The target is a MmcQ/YjbR family DNA-binding protein.

Target sequence: MNLFEIGCFESFTLSLPGVSLVDQWGARVAKVSGKVFTLLRLVSPDLNSIVFKCPEESFVVLTGIEGVKQAPYFAKRQWVCVSKEAGLSDSELDAYLRRSYQLVAKGLTKQVRQELGIRLE

Starting minibinder sequence: MNPKYLDEKDARELIRLARELKEKGVSEERSEEIVKAFIKRVFAKRGLSEKLAEAFVEAMRDNGGADPDLEDKYALEYLETNYQEVIDNN

A model of the two together, with the target as the first chain:
Amino acid sequence: MNLFEIGCFESFTLSLPGVSLVDQWGARVAKVSGKVFTLLRLVSPDLNSIVFKCPEESFVVLTGIEGVKQAPYFAKRQWVCVSKEAGLSDSELDAYLRRSYQLVAKGLTKQVRQELGIRLE
Amino acid sequence: MNPKYLDEKDARELIRLARELKEKGVSEERSEEIVKAFIKRVFAKRGLSEKLAEAFVEAMRDNGGADPDLEDKYALEYLETNYQEVIDNN
């Protein structure tokens, strides 16, 4: 839906404190203080899929949905790749991306979070 | 003191290894062991520490992972980006 549209993806991710966007690896990559928390695929395979980080309990639930898979390569049990066809609502995807941002931002130092205006929930 | 760039030959071999493990259906756990061991060997041959090799693996874990089915240029870019991050921070 809207978050799978590149303009919406950019607007959403840039609304979060400390976020920058860069095109890398065939994707529009969103980083908080230089750390990836989500990306929108711009090339095949998985064109227009969104990758984000999640806790183990969400990983188990999400990968049980058709159209959601573990993000491949080295980050196997921390990252999922969600296609538009998986049918997640805009509000569900919004919540998962905010959770991914929180998880990644938690790994930053307290000083860096304060400097960037990042609040953990 | 540390090499600025990942050796392209080693990067291409890592990509080939990752694709082979996926194609053969090797378990995720075993594939991670094999890939990490390869990275440690590559780093050791370049005079890079085991701690740097582990940081490189962790950086790739933290950057969302790359699909081994990506075209070589994107896969190489992914490896180089993660390598540069590790070298710049150590």

Every structure here is a prediction, and each binding outcome is inferred from those structures rather than measured.

## Trial 1: M60R+R61M

M60R+R61M, in helix 3 of the binder, is predicted to weaken binding relative to the parent, the best design so far and for now the starting sequence. The substitutions swap neighbouring side chains, moving a positive charge by one position. The model places neither design on the target with confidence, so contacts cannot explain the difference.

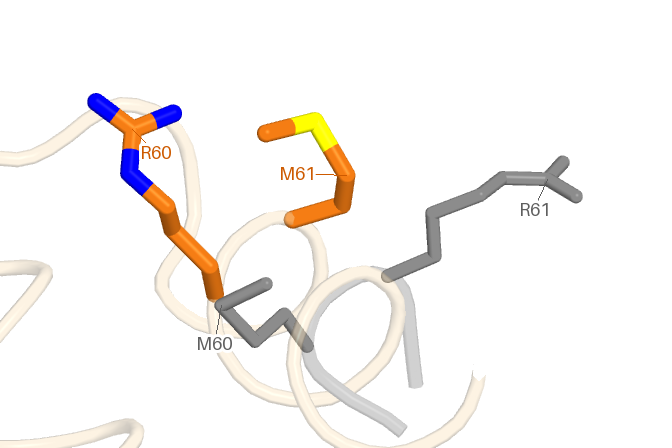
M60R+R61M, with the old binder laid onto the new pose, old side chains gray and new ones orange; target residues, blue in close-ups, are too distant to appear here. Each close-up shows one of several predicted models, with close polar atoms joined by dashes; the text goes by what most predictions agree on, which may be fewer bonds.

## Trial 2: D62W+G64L

The pair D62W+G64L scores below the parent. A large aromatic group replaces an acid in helix 3, and leucine replaces a flexible glycine in the following loop. The added hydrophobic surface brings no well-defined binding mode, and the two effects cannot be separated.

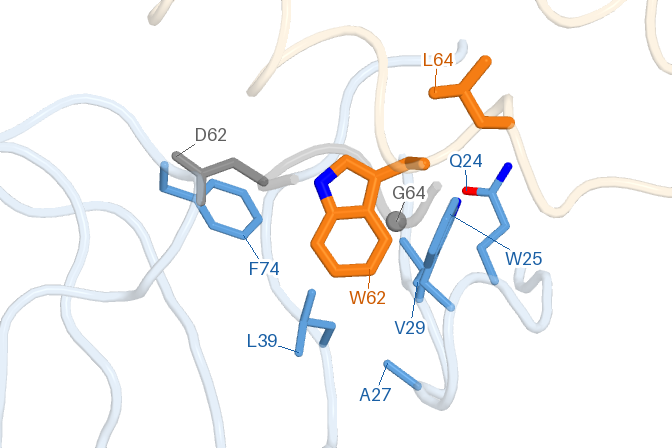
D62W+G64L with target Q24, W25, A27, V29, L39 and F74, the old binder overlaid on the new pose.

## Trial 3: N63Q

With N63Q, the design underperforms in silico. This helix 3 side chain keeps its amide and grows by one methylene group. Its position against the target is uncertain before and after, leaving the cause open.

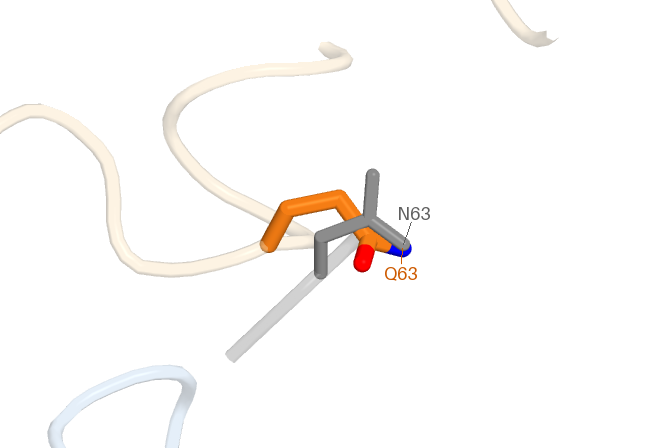
N63Q, with the old binder overlaid on the new pose and no target residue near enough to draw.

## Trial 4: A66Y

A66Y makes the design less likely to bind, by the model. A phenol ring is added in the loop between helices 3 and 4, but no reliable arrangement of the complex emerges to show what it might touch.

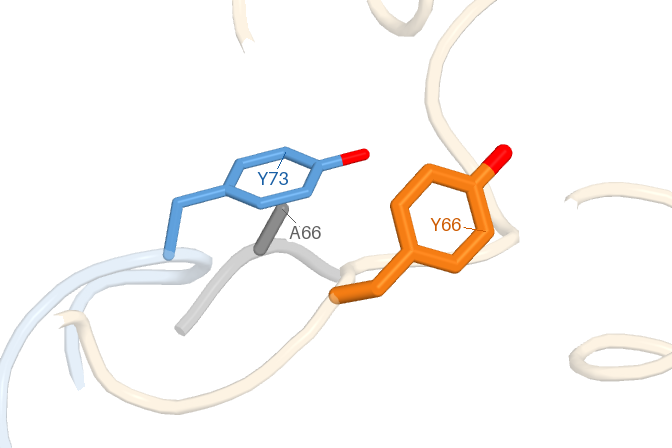
A66Y beside target Y73, with the old binder superposed on the new pose.

## Trial 5: Y74M

In helix 4 of the binder, Y74M is predicted to diminish binding. Methionine retains hydrophobic character but lacks the flat ring and hydroxyl of tyrosine. Either feature could matter, and the uncertain docking does not distinguish them.

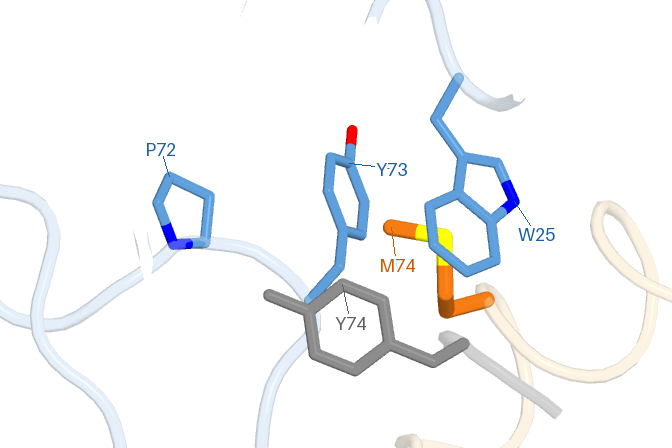
Y74M with target W25, P72 and Y73, the old binder superposed on the new pose.

## Trial 6: P68A

The loop substitution P68A scores below the parent. Proline restricts backbone rotation, so alanine may leave the loop less ordered. That is an inference from general chemistry, since neither design has a dependable interface to inspect.

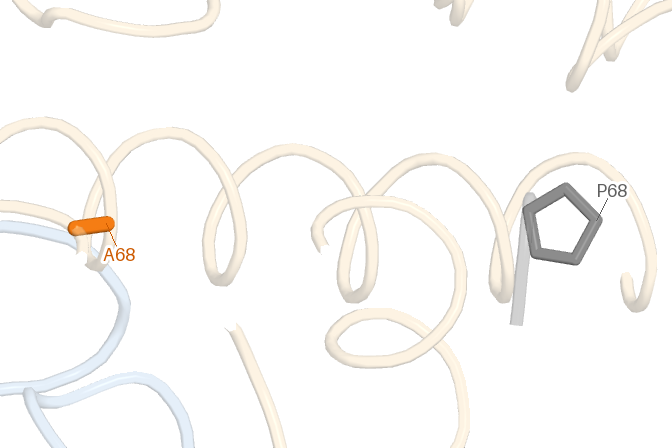
P68A, with the old binder laid onto the new pose and no target residue in drawing range.

## Trial 7: E77D+T81F

Together, E77D+T81F are predicted to weaken binding. Both sit in helix 4, about a turn apart: one shortens an acidic side chain, and the other trades a small hydroxyl-bearing residue for an aromatic one. The binder's placement remains unresolved, and neither substitution can be blamed alone.

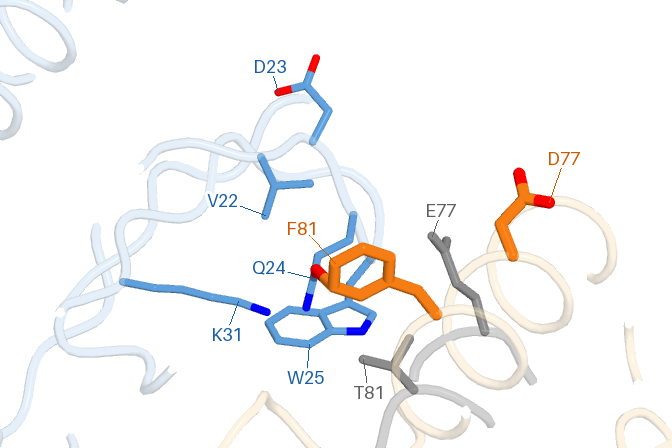
E77D+T81F with target V22, D23, Q24, W25 and K31.

## Trial 8: D69A

D69A underperforms the parent in silico. It removes a negative charge and a hydrogen-bond acceptor from the binder's loop. Without a trustworthy model of the complex, the loss cannot be tied to any target residue.

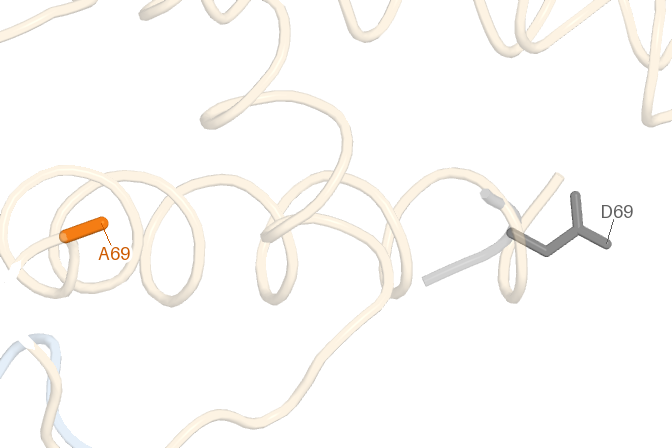
D69A, with the old binder overlaid on the new pose and the target too far away to show.

## Trial 9: L70F

By the model, the L70F variant is less likely to bind. This loop position stays hydrophobic, exchanging a branched side chain for a larger, flatter one. Where the binder sits is still unclear, so the result has no contact-based explanation.

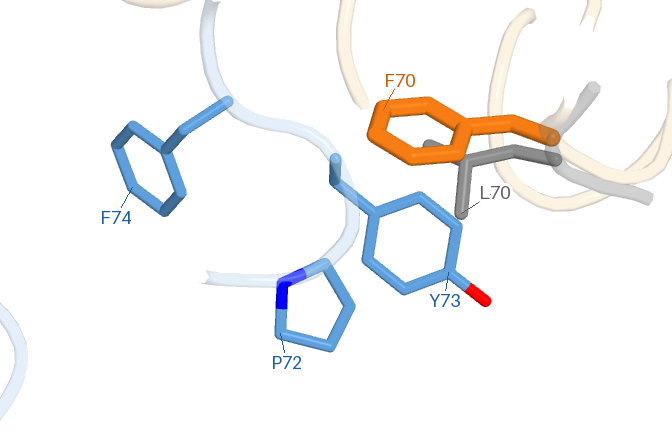
L70F with target P72, Y73 and F74, the old binder laid onto the new pose.

## Trial 10: R61T+P68E

R61T+P68E scores below the parent, which remains the starting design. Helix 3 loses a positive charge, while the loop gains a negative one and gives up its proline. Charge and flexibility change together, and no credible docking helps to tell their effects apart.

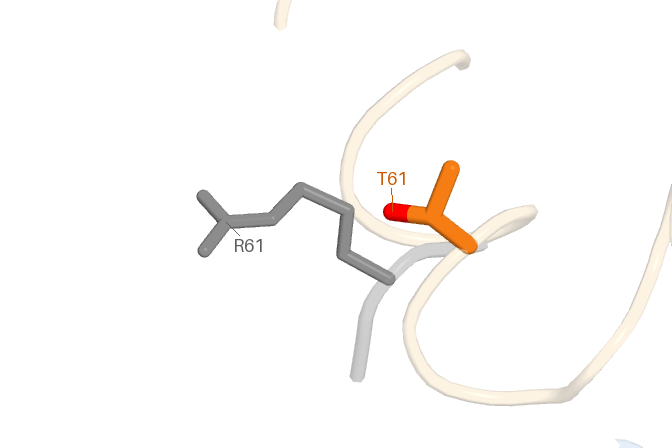
R61T, with the old binder superposed on the new pose and no target residue close enough to include.

## Trial 11: Y78F

Y78F, in helix 4, is predicted to strengthen binding, and this variant becomes the parent. The substitution removes only a hydroxyl group, yet the model now settles on a placement for the binder, with F78 resting against target W25.

Phenylalanine suits the broad, largely nonpolar surface of a tryptophan. A plausible reading is that the tyrosine hydroxyl is costly to bury there without a hydrogen-bond partner. Because Y78 has no reliable contacts for comparison, an effect on the binder's own packing is also possible.

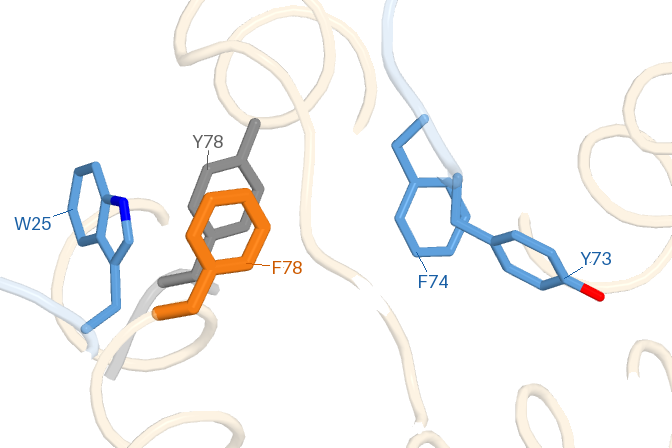
Y78F with target W25, Y73 and F74.

## Trial 12: D67W+D69F

D67W+D69F is predicted to diminish binding sharply. In the parent's loop, D67 lies against target P45 and P72, close to the like charge of target D46, while D69 only grazes P45. With aromatic residues at both positions, the model can no longer position the binder with confidence.

Removing an acid near another acid looks attractive, as does offering rings to prolines. The outcome suggests that the loop cannot accommodate this much bulk, or that it depends on at least one of its aspartates. An apparent charge repulsion is only part of a residue's environment.

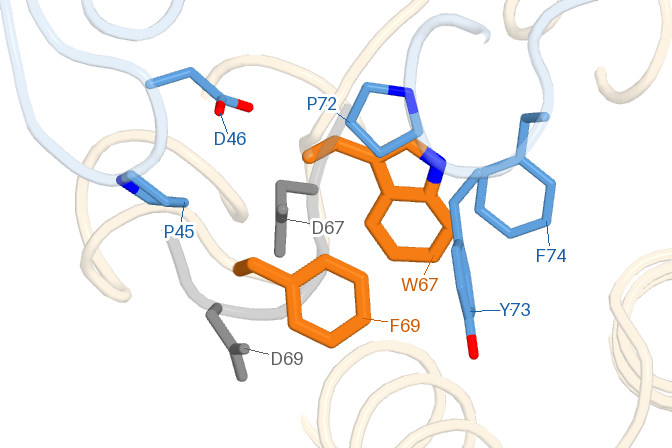
D67W+D69F laid onto the parent's pose, with target P45, D46, P72, Y73 and F74.

## Trial 13: D69N

The D69N variant underperforms in silico. The light contact between binder D69 and target P45 disappears, and N69 finds no lasting partner on the target.

Asparagine is nearly the same size as aspartate but is neutral. Alanine in trial 8 and phenylalanine within the pair of trial 12 also remove this charge, and both designs score below their parents. The carboxylate may therefore help through loop shape or longer-range electrostatics, since its marginal direct contact explains little.

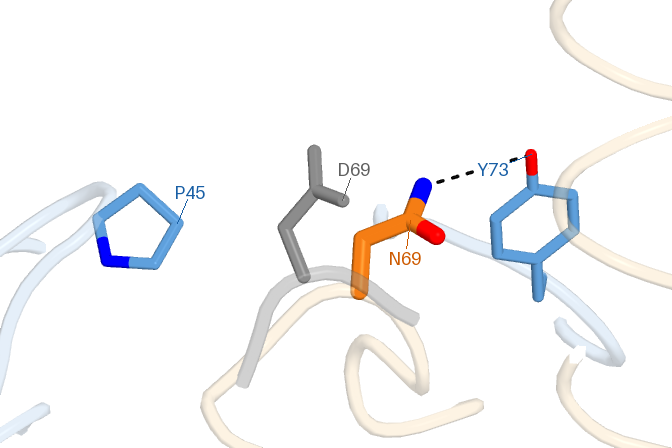
D69N with target P45 and Y73.

## Trial 14: A18F+R61D

A18F+R61D outperforms the parent in silico, and both substitutions are carried forward alongside Y78F. In helix 1, A18 touches target Y73, whereas the larger F18 reaches both Y73 and F74. In helix 3, R61 lies against target F74 and K76. D61 keeps those contacts, adds target A75, forms a salt bridge with K76 and uses its backbone to hydrogen-bond to target W79.

Each change makes chemical sense. F18 presents a ring to an aromatic patch on a target loop, and D61 puts a negative charge beside a lysine where there was a positive one. Neither is tested alone, so the credit belongs to the pair.

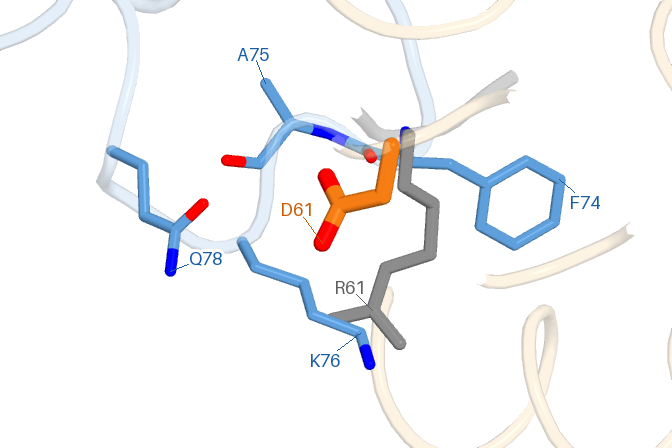
R61D with target F74, A75, K76 and Q78.

## Trial 15: A66F

A66F is predicted to boost binding greatly and is kept in the new parent. The contact at this loop position is unchanged: alanine and phenylalanine both make a main-chain hydrogen bond to the main chain of target Y73. The new contact appears in helix 2, where binder E32 now meets Y73.

These contacts do not fully explain so large a gain. The ring may steady the binder's loop or adjust how the helices sit around the target's aromatic patch. The similar A66Y scores below its parent in trial 4, but that design differs in both the hydroxyl and the surrounding sequence, and either could account for the contrast.

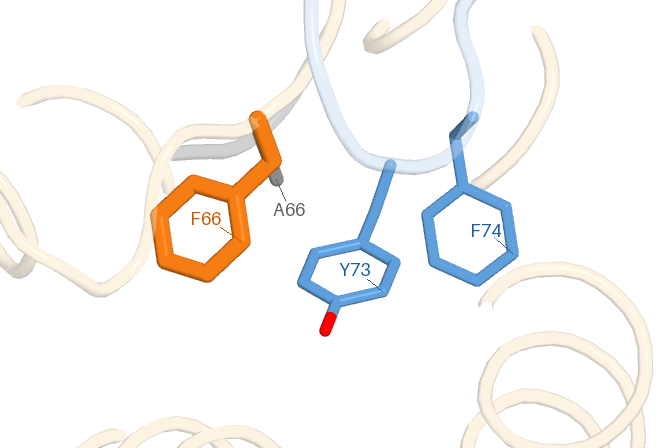
A66F with target Y73 and F74.

## Trial 16: D61E+F66L

With D61E+F66L, the design is less likely to bind, by the model. In the current parent, D61 shares a backbone-to-backbone hydrogen bond with target F74 and touches target K76, whose salt bridge is now with binder E58. The longer E61 forms its own bridge to K76, while the E58 bridge is lost. It retains the backbone hydrogen bond to target W79 and still touches F74, but no longer hydrogen-bonds to it.

In the loop, L66 preserves the main-chain bond to target Y73 without an aromatic ring. The decline could reflect the missing ring, the altered geometry at position 61, or both. A new salt bridge need not be a net gain when it comes at the expense of an existing one.

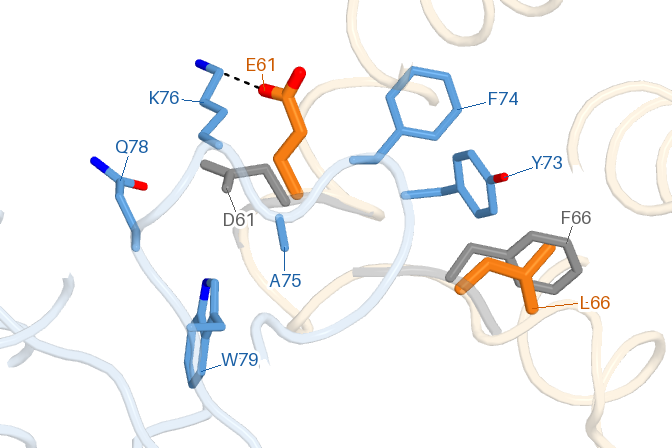
D61E+F66L with target Y73, F74, A75, K76, Q78 and W79.

## Trial 17: G65V

G65V scores far below the parent. In the binder's loop, G65 makes only glancing contact with target Y73, F74 and A75, yet with valine there the predicted complex becomes unreliable.

Glycine fits tight spaces and adopts backbone angles that are difficult for a β-branched residue. Valine may crowd the target loop or distort the binder's backbone next to the hydrogen bond made by F66. A residue with little direct contact can still be hard to replace.

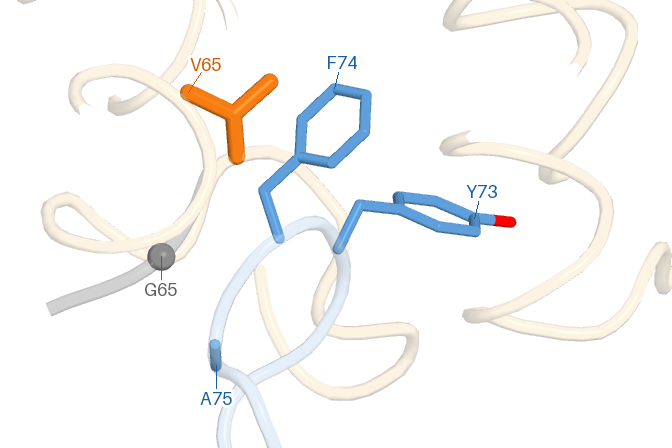
G65V laid onto the parent's pose, with target Y73, F74 and A75.

## The final design

The best design overall comes from trial 15 and carries A18F+R61D+A66F+Y78F. It scores far above the starting design, and its interface is predicted with confidence.

Final sequence: MNPKYLDEKDARELIRLFRELKEKGVSEERSEEIVKAFIKRVFAKRGLSEKLAEAFVEAMDDNGGFDPDLEDKYALEFLETNYQEVIDNN

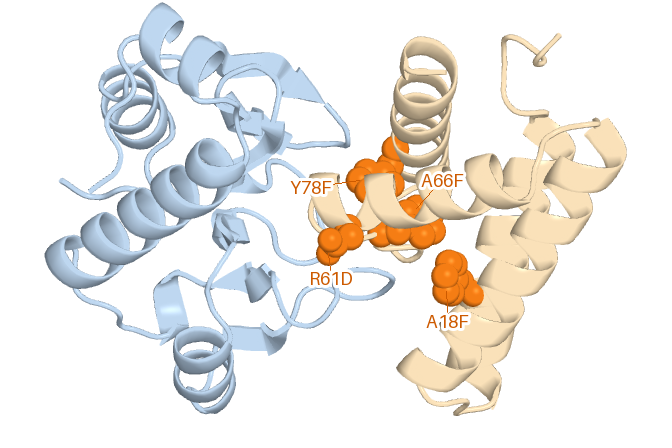
The whole final complex, with the target pale blue, the binder pale orange and side chains that differ from the start as orange spheres.

## What this target wants from a binder

The predictions favor nonpolar side chains around the target's Y73 and F74. Binder F18 contacts both rings, V35, V57 and M60 gather around F74, and P68 meets Y73. Glutamates in helix 2 combine packing on this patch with hydrogen bonds, E28 to target Q70 and E32 to the backbone of target F74. The main chains of binder D61 and F66 bond to the same target loop, with phenylalanine the favored side chain among those tried at 66.

A second patch centres on target W25, which is contacted by binder N63, Y74, E77, F78 and T81. Here the model prefers a ring without a hydroxyl at 78. The favored design keeps tyrosine at 74, also reaching target G26 and V43, and polar groups at 77 and 81 that hydrogen-bond to W25.

Acidic residues complement the target's positive charges: binder E58 pairs with K76, with the short D61 alongside, and binder D67 pairs with target R41 despite the nearby D46. The predictions favor keeping G65 and D69 in the binder's loop. They disfavor valine at 65, neutralizing 69, placing large aromatics at 67 and 69 together, and combining a longer acid at 61 with leucine at 66.